How can a small protein grip a surface crowded with arginines? This site on an HNH endonuclease mixes those long, positively charged side chains with threonines, aspartates, a tryptophan and exposed backbone, and a binder must compensate for the water it displaces from every polar group. All structures and binding effects described here are computed, not measured.

Target sequence: MTDALFEIPDSERVPAAPAEQLTRGQRRQRLVDARIAASTHPLGYLPLHPQAAHGRDGDGLRCGSCRWRVTIRHHDRTYPKCHYPDHLGRHPRDTACESSDVRAWWPACHDHEEDPT

Starting minibinder: NEKLEKIKRILEEEYRDVWRQALREYIEAGESKSDMKYEAKATLVSLLRQRGLISPELKEKIREIFESIDVTSPDFVDKVKEELEKYLQ

Predicted starting complex, target first:
């Protein structure tokens, strides 16, 4: 359980499934990929930063360097969230649902800020 | 050293689980090692930032540590703790 798996046997691999049989995580990843392909931030409706990275291999800004990306611990898991504040200091991008998780490699949104000096 | 003791506590009580989660995703889901490394580094920085422990100098040291130690090594977190101890002592 805490030990790393060095190799996944063929008998344990799950074959690719049609869209209606995909897990929630697989559907989320497909949505993320589609949004990036459409030049949209994976959280949706957010404009990308002008210098946002393009895809997994491109240079540019990503959410991993954003001061607003925080790590929330709940029980034995961690959840990366965007805590960009609204005018009342609330964090509307963190809905507490997995769909609001923000991966470090994702292209930066227009609200990206580096850590202050 | 109060800062060092806080960092060591974060590494053991929070970051080890983060790293185990990232390593599991690398092995089981086929995530690239580069993506795993970047996520693991960004999350360590995030945890330290949330507690007011991050600085430009510490970020650079963390970057150097992640370049010098294999993130998939079973003792990775112990090595990170050792390197930060040397740096902050």
């Amino acid at each position: 359980m805490t030990d790393a798996l060095f190799e996944i046997p063929d008998s344990e691999r799950v074959p690719a499934a049609p869209a209606e049989q995909l897990t929630r995580g697989q559907r989320r990843q497909r949505l993320v990929d589609a949004r990036i392909a459409a030049s949209t931030h994976p959280l949706g409706y957010l404009p990308l930063h002008p210098q946002a990275a393009h895809g997994r291999d491109g240079d540019g800004l990503r959410c991993g360097s954003c001061r607003w990306r925080v790590t929330i611990r709940h029980h034995d898991r961690t959840y990366p969230k965007c805590h960009y504040p609204d005018h009342l200091g609330r964090h509307p991008r963190d809905t507490a649902c997995e769909s609001s998780d923000v991966r470090a490699w994702w292209p930066a949104c227009h609200d990206h800020e580096e850590d202050p000096t | 050293n109060e800062k060092l003791e806080k960092i060591k506590r974060i590494l053991e009580e929070e970051y080890r689980d983060v790293w185990r989660q990232a390593l599991r995703e690398y092995i089981e889901a086929g995530e690239s090692k580069s993506d795993m490394k970047y996520e693991a580094k960004a999350t360590l920085v995030s945890l330290l930032r949330q507690r007011g422990l991050i600085s430009p100098e510490l970020k650079e040291k963390i970057r150097e540590i992640f370049e010098s130690i294999d993130v998939t090594s079973p003792d990775f977190v112990d090595k990170v703790k050792e390197e930060l101890e040397k740096y902050l002592q």

The 89-residue binder makes most of its contacts through helix 2. Each design mutates the baseline, meaning the best design so far, which is initially this sequence.

## Design 1

Is Q21N/R49N predicted to disrupt association with the target?

Result: Yes, predicted association weakens. In helix 2, binder Arg49 forms a salt bridge with target Asp115 and a hydrogen bond to the backbone of target Arg69. The shorter, neutral asparagine keeps neither, which may outweigh new hydrogen bonds from binder Asn21 to target Asp76.

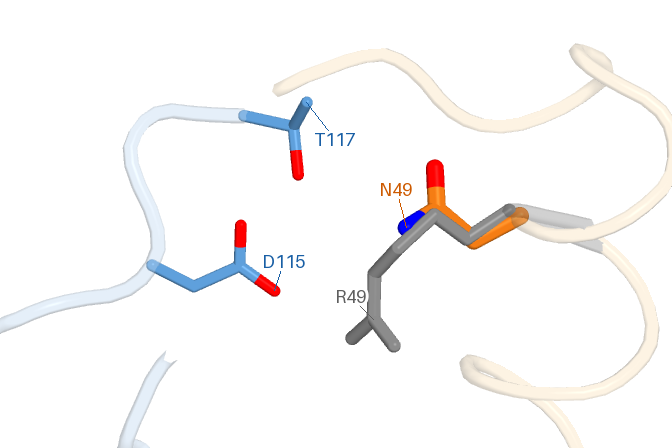
R49N near target Asp115 and Thr117, with the old binder overlaid on the new pose (old side chain gray, new orange, target residues blue). The close-ups each come from a single predicted structure, whose polar contacts are dashed; some don't hold up in repeat predictions, and the text doesn't count them.

## Design 2

How should T43E/L47R rank against the baseline?

Result: Below it in predicted binding. Binder Glu43 gains a salt bridge to target Arg69, but Arg47 gives up leucine's packing against target Thr71, and binder Ser46 loses its hydrogen bonds there. One new charge pair apparently cannot repay those losses.

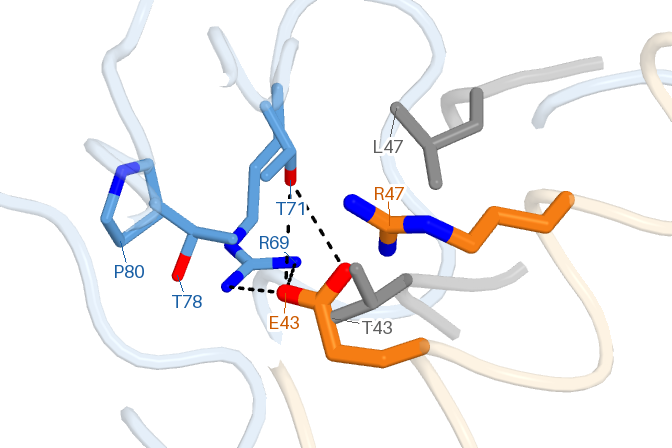
T43E/L47R beside target Arg69, Thr71, Thr78 and Pro80.

## Design 3

What is the binding verdict on R49D/L58I?

Result: Unfavorable, with much weaker predicted binding and no reliably modelled complex. Binder Leu58 has no lasting target contact, so suspicion falls on position 49, where aspartate would face the like charge of target Asp115.

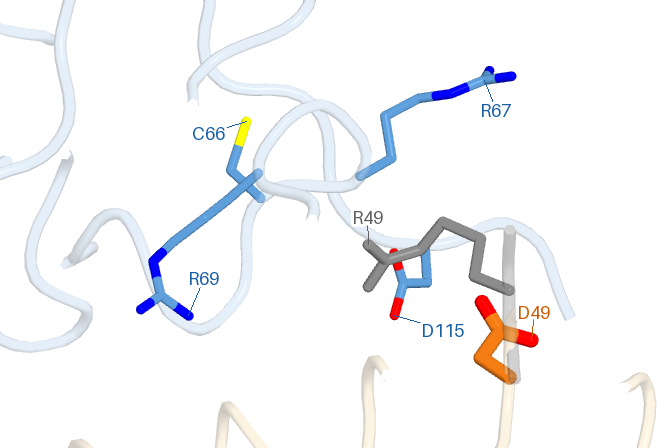
R49D with target Cys66, Arg67, Arg69 and Asp115.

## Design 4

Which way does affinity move with L47Y/R49P?

Result: Downward, in the prediction. Binder Tyr47 only grazes target Thr71, where leucine packs. Binder Pro49 touches target Asp115 but cannot form a salt bridge, and proline may also strain helix 2.

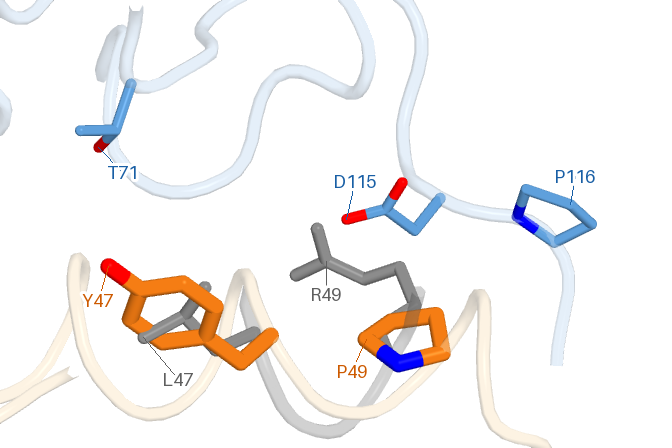
L47Y/R49P near target Thr71, Asp115 and Pro116, with the old binder overlaid on the new pose.

## Design 5

Would dropping E14D/Y38M mean missing a better binder?

Result: Yes, predicted binding improves greatly, and this becomes the baseline. Binder Tyr38 lies against target Arg62, Gly64, Ala104 and Trp105, whereas Met38 retains only the tryptophan. Flexible methionine may fit that aromatic ring more comfortably. Binder position 14 merely brushes target Arg73 before and after, but contacts elsewhere also change, so neither mutation earns sole credit.

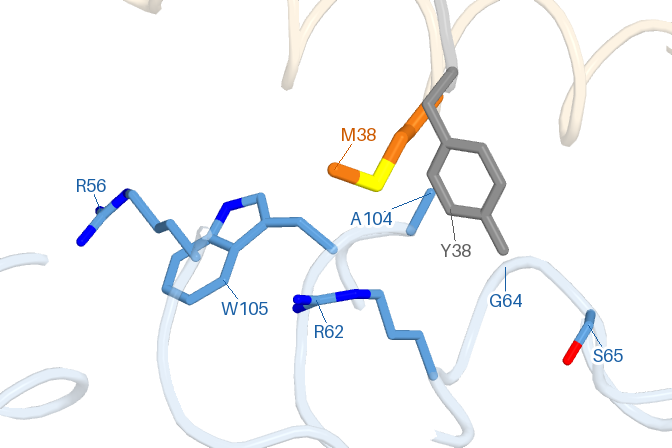
Y38M among target Arg62, Gly64, Ala104 and Trp105.

## Design 6

Is E25M/D35E expected to disrupt association?

Result: No, predicted association strengthens, and both mutations carry forward. In helix 2, binder Glu35 keeps aspartate's salt bridge to target Arg56 and contact with target Trp105, while adding packing against the arginine, plausibly through its extra methylene. In helix 1, binder Met25 gives up a salt bridge to target Arg77.

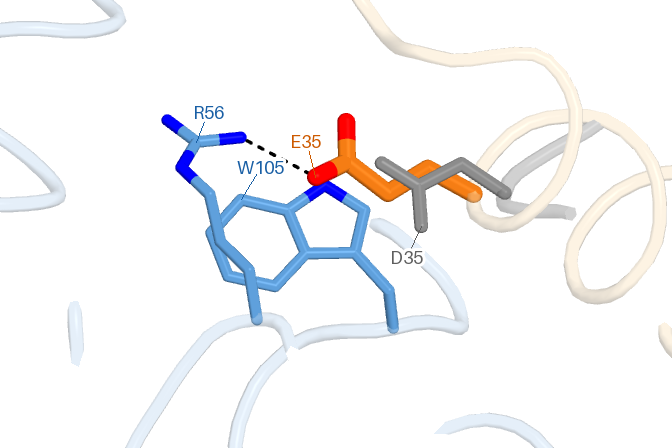
D35E beside target Arg56 and Trp105.

## Design 7

Where does Q21Y/Y26H/G30H/E39G rank against the baseline?

Result: Below it in predicted binding, with a shifted pose. Binder Tyr21 reaches target Tyr79, Pro80 and Arg103, and binder His30 finds target Gln26. However, binder His26 loses its packing against target Arg103, and glycine at 39 removes the salt bridge to target Arg69 and the hydrogen bond to target Ala104. These losses probably outweigh the gains.

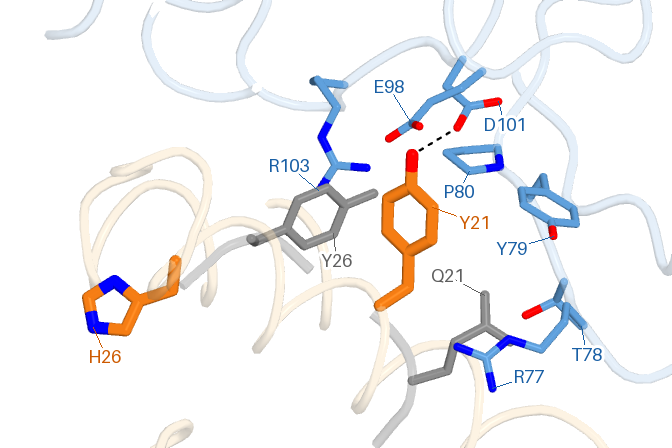
Q21Y/Y26H near target Tyr79, Pro80, Asp101 and Arg103.

## Design 8

What is the verdict on Y26E/S46L?

Result: Unfavorable, with far weaker predicted binding. Binder Glu26 trades packing for a salt bridge with target Arg103. Binder Leu46 still touches target Val70 but cannot make serine's hydrogen bond to target Thr71. Binder Leu47 and Arg49 also lose contacts, suggesting that the added bulk displaces this stretch of helix 2.

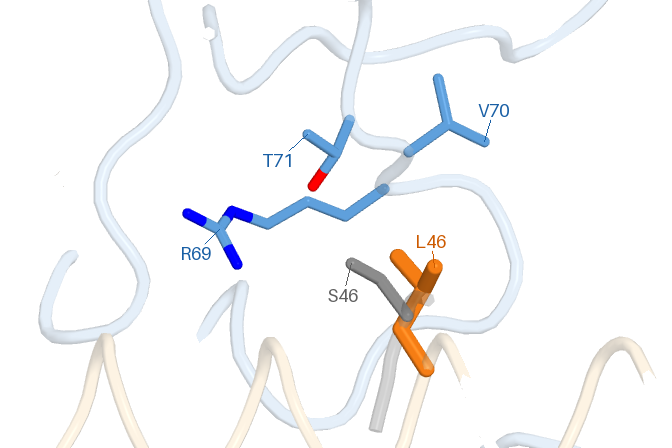
S46L beside target Arg69, Val70 and Thr71.

## Design 9

In which direction does V45H/Q50A move affinity?

Result: Predicted affinity stays about where it is, and the baseline stands. Binder Val45 scarcely reaches target Asp115, and histidine finds no stable partner. Alanine removes binder Gln50's hydrogen bond to the backbone of target Thr71, so that bond appears dispensable.

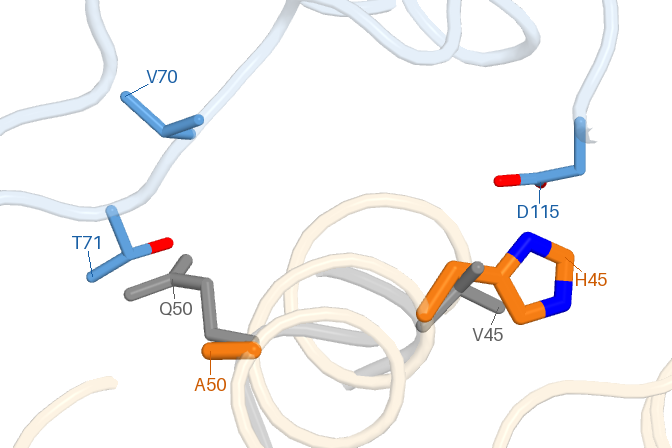
V45H/Q50A with target Val70, Thr71 and Asp115.

## Design 10

Would skipping E35A/E39L mean overlooking a better binder?

Result: No, predicted binding falls sharply, and no dependable pose emerges. In the baseline, binder Glu35 and Glu39 pair with target Arg56 and Arg69, respectively. Nonpolar replacements cannot balance those positive charges, a likely cause, although their separate costs are unknown.

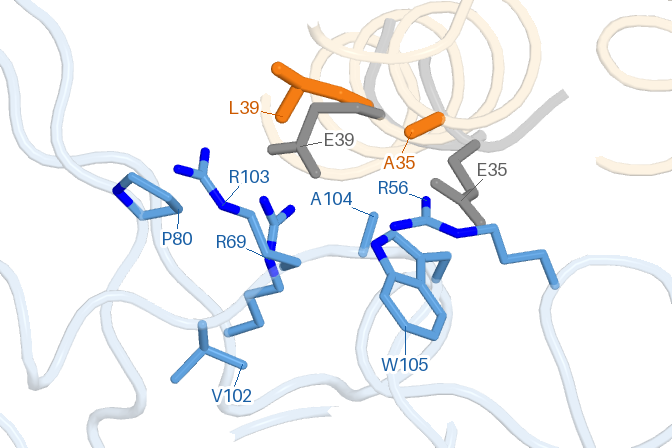
E35A/E39L with target Arg56, Arg69, Arg103 and Trp105.

## Design 11

Does Q21D/E28Q disrupt the modelled association?

Result: No, predicted association is essentially unaffected, and neither mutation is kept. Binder Asp21 gives up glutamine's packing against target Arg77 and its hydrogen bond to the backbone of target Thr78. Binder position 28 is peripheral in either form. New contacts elsewhere, including binder Thr43 with target Arg69, may compensate.

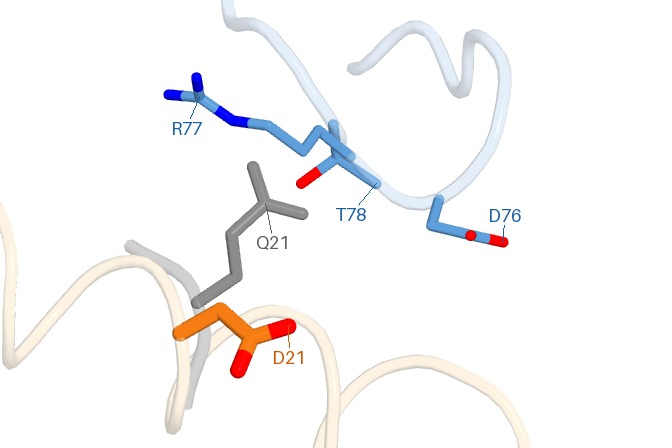
Q21D near target Asp76, Arg77 and Thr78.

## Design 12

How does E31L/E35L/E39K/R49D compare with the baseline?

Result: Far below it in predicted binding, with no trustworthy placement on the target. The original binder residues form salt bridges with target Arg103, Arg56, Arg69 and Asp115, respectively. The leucines erase charge and the other mutations reverse it, probably turning attraction into repulsion.

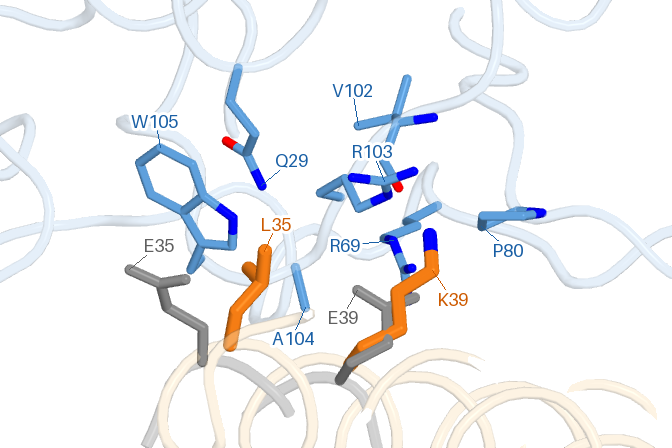
E35L/E39K overlaid on the earlier pose, near target Arg69, Arg103 and Trp105.

## Design 13

What is the binding verdict on Q21N/Y26F?

Result: Unfavorable, with weaker predicted binding. Binder Phe26 preserves packing against target Arg103, while position 21 leaves target Arg77 and Thr78 for the backbone of target Asp76. Aspartate at 21 loses the same contacts without evident cost, so the contacts do not readily explain this decline.

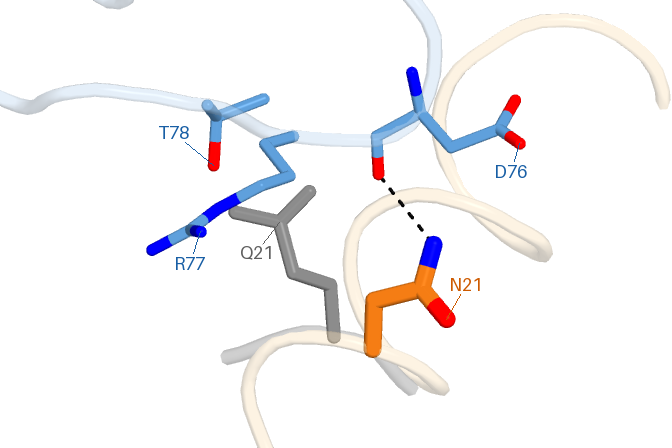
Q21N beside target Asp76, Arg77 and Thr78.

## Design 14

Which way does Y15F/E35A/A42F/R49N shift affinity?

Result: Steeply downward, as computed. Binder Phe42 extends alanine's contact with target Gly64 to target Ser65 and Ala104, and position 15 stays off the interface. Binder Ala35 and Asn49, however, forfeit the salt bridges to target Arg56 and Asp115. Extra packing seems a poor substitute.

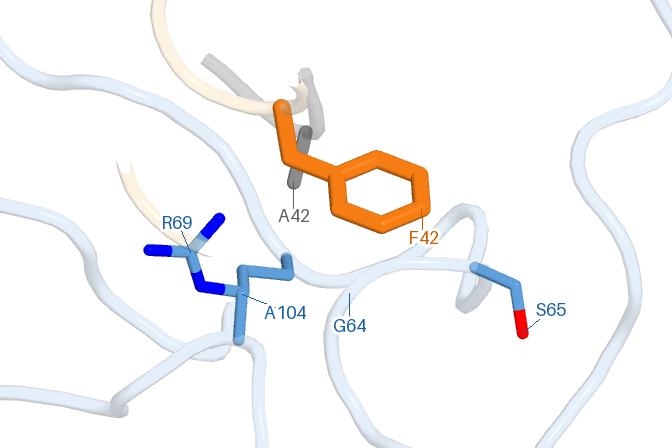
A42F among target Gly64, Ser65, Arg69 and Ala104.

## Design 15

Would leaving out Y15F/T43S/F66I/E85K mean missing a better binder?

Result: Yes, predicted binding improves, and this becomes the baseline. Of the mutated positions, only 43 engages the target: threonine there barely reaches target Thr71, while serine packs against it and forms a hydrogen bond. Losing a methyl group may allow a closer approach. Binder Asp14 also gains a salt bridge to target Arg73, and binder Asp17 engages target Arg77 and Thr78. The other mutations may contribute indirectly.

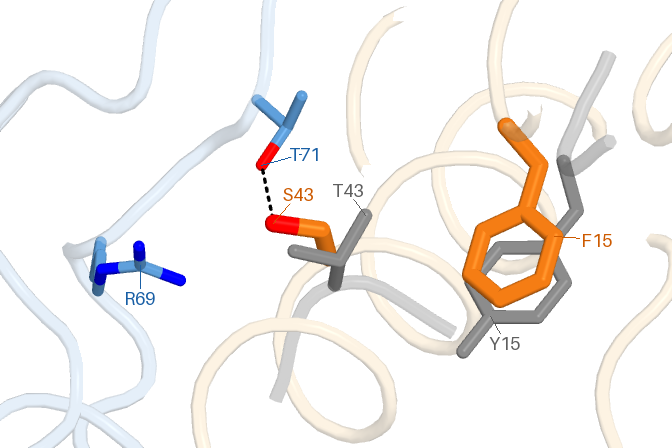
Y15F/T43S with target Arg69 and Thr71.

## Design 16

Is M38R/E67D predicted to disrupt association?

Result: Yes, predicted association weakens. Binder Arg38 touches target Arg62 and Trp105, as methionine does in the baseline, but it brings positive charges close together. Repulsion is the likely explanation, since binder position 67 in helix 3 has no persistent target contact.

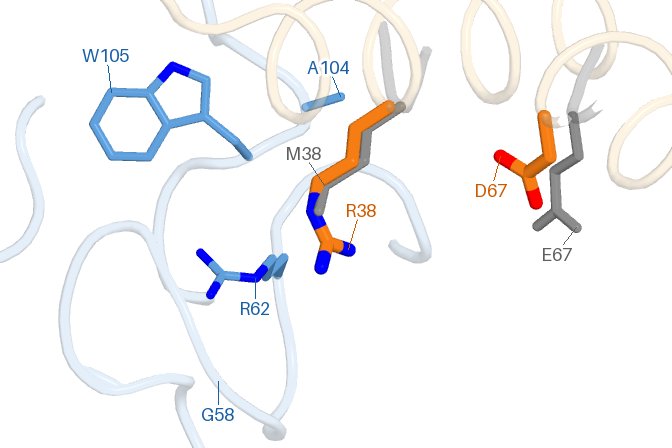
M38R/E67D with target Gly58, Arg62, Ala104 and Trp105.

## Design 17

How should V18Y/S46Y rank against the baseline?

Result: Far below it in predicted binding. Binder Tyr18 rests against target Thr78, as valine does. Binder Tyr46 packs against target Val70 and Thr71 but loses serine's hydrogen bond to the latter's backbone, and binder Asp17 loses its hold on target Arg77 and Thr78. The larger rings may prevent close seating.

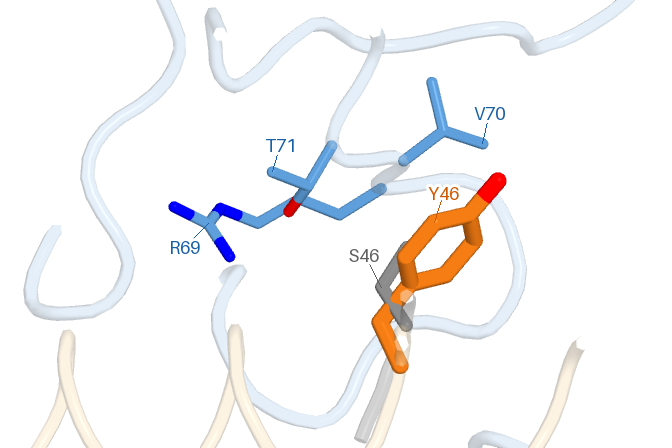
S46Y beside target Arg69, Val70 and Thr71.

## What the predictions favor

The best overall is design 15, which carries E14D/Y15F/E25M/D35E/Y38M/T43S/F66I/E85K. It is predicted to bind far better than the starting sequence, with a confidently modelled interface.

Final sequence: NEKLEKIKRILEEDFRDVWRQALRMYIEAGESKSEMKMEAKASLVSLLRQRGLISPELKEKIREIIESIDVTSPDFVDKVKEELKKYLQ

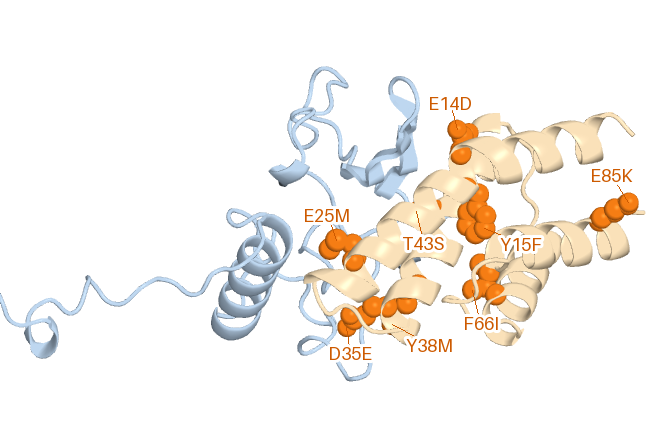
The final complex, with the target pale blue, the binder pale orange and side chains that differ from the start as orange spheres.

The predictions favor a helix 2 whose charges complement the target's: binder Glu35 facing target Arg56, binder Glu39 facing target Arg69 and Arg103, and binder Arg49 facing target Asp115. Every design that removes any of these charges fares worse, though always alongside other mutations. Binder Glu31 and Lys59 add flanking salt bridges.

Between the charges, fit seems to matter more than size. The favored binder has a flexible, neutral methionine at 38 against target Trp105, and small serines at 43 and 46 that hydrogen-bond to target Thr71, with binder Leu47 packed alongside. Helix 1 adds polar support through Asp14, Asp17 and the more replaceable Gln21, around target Arg73, Arg77 and Thr78.

The predictions argue against bulky side chains at binder position 46, positive charge at 38, and neutralizing or reversing the charges at 35, 39 and 49, even in exchange for new contacts elsewhere.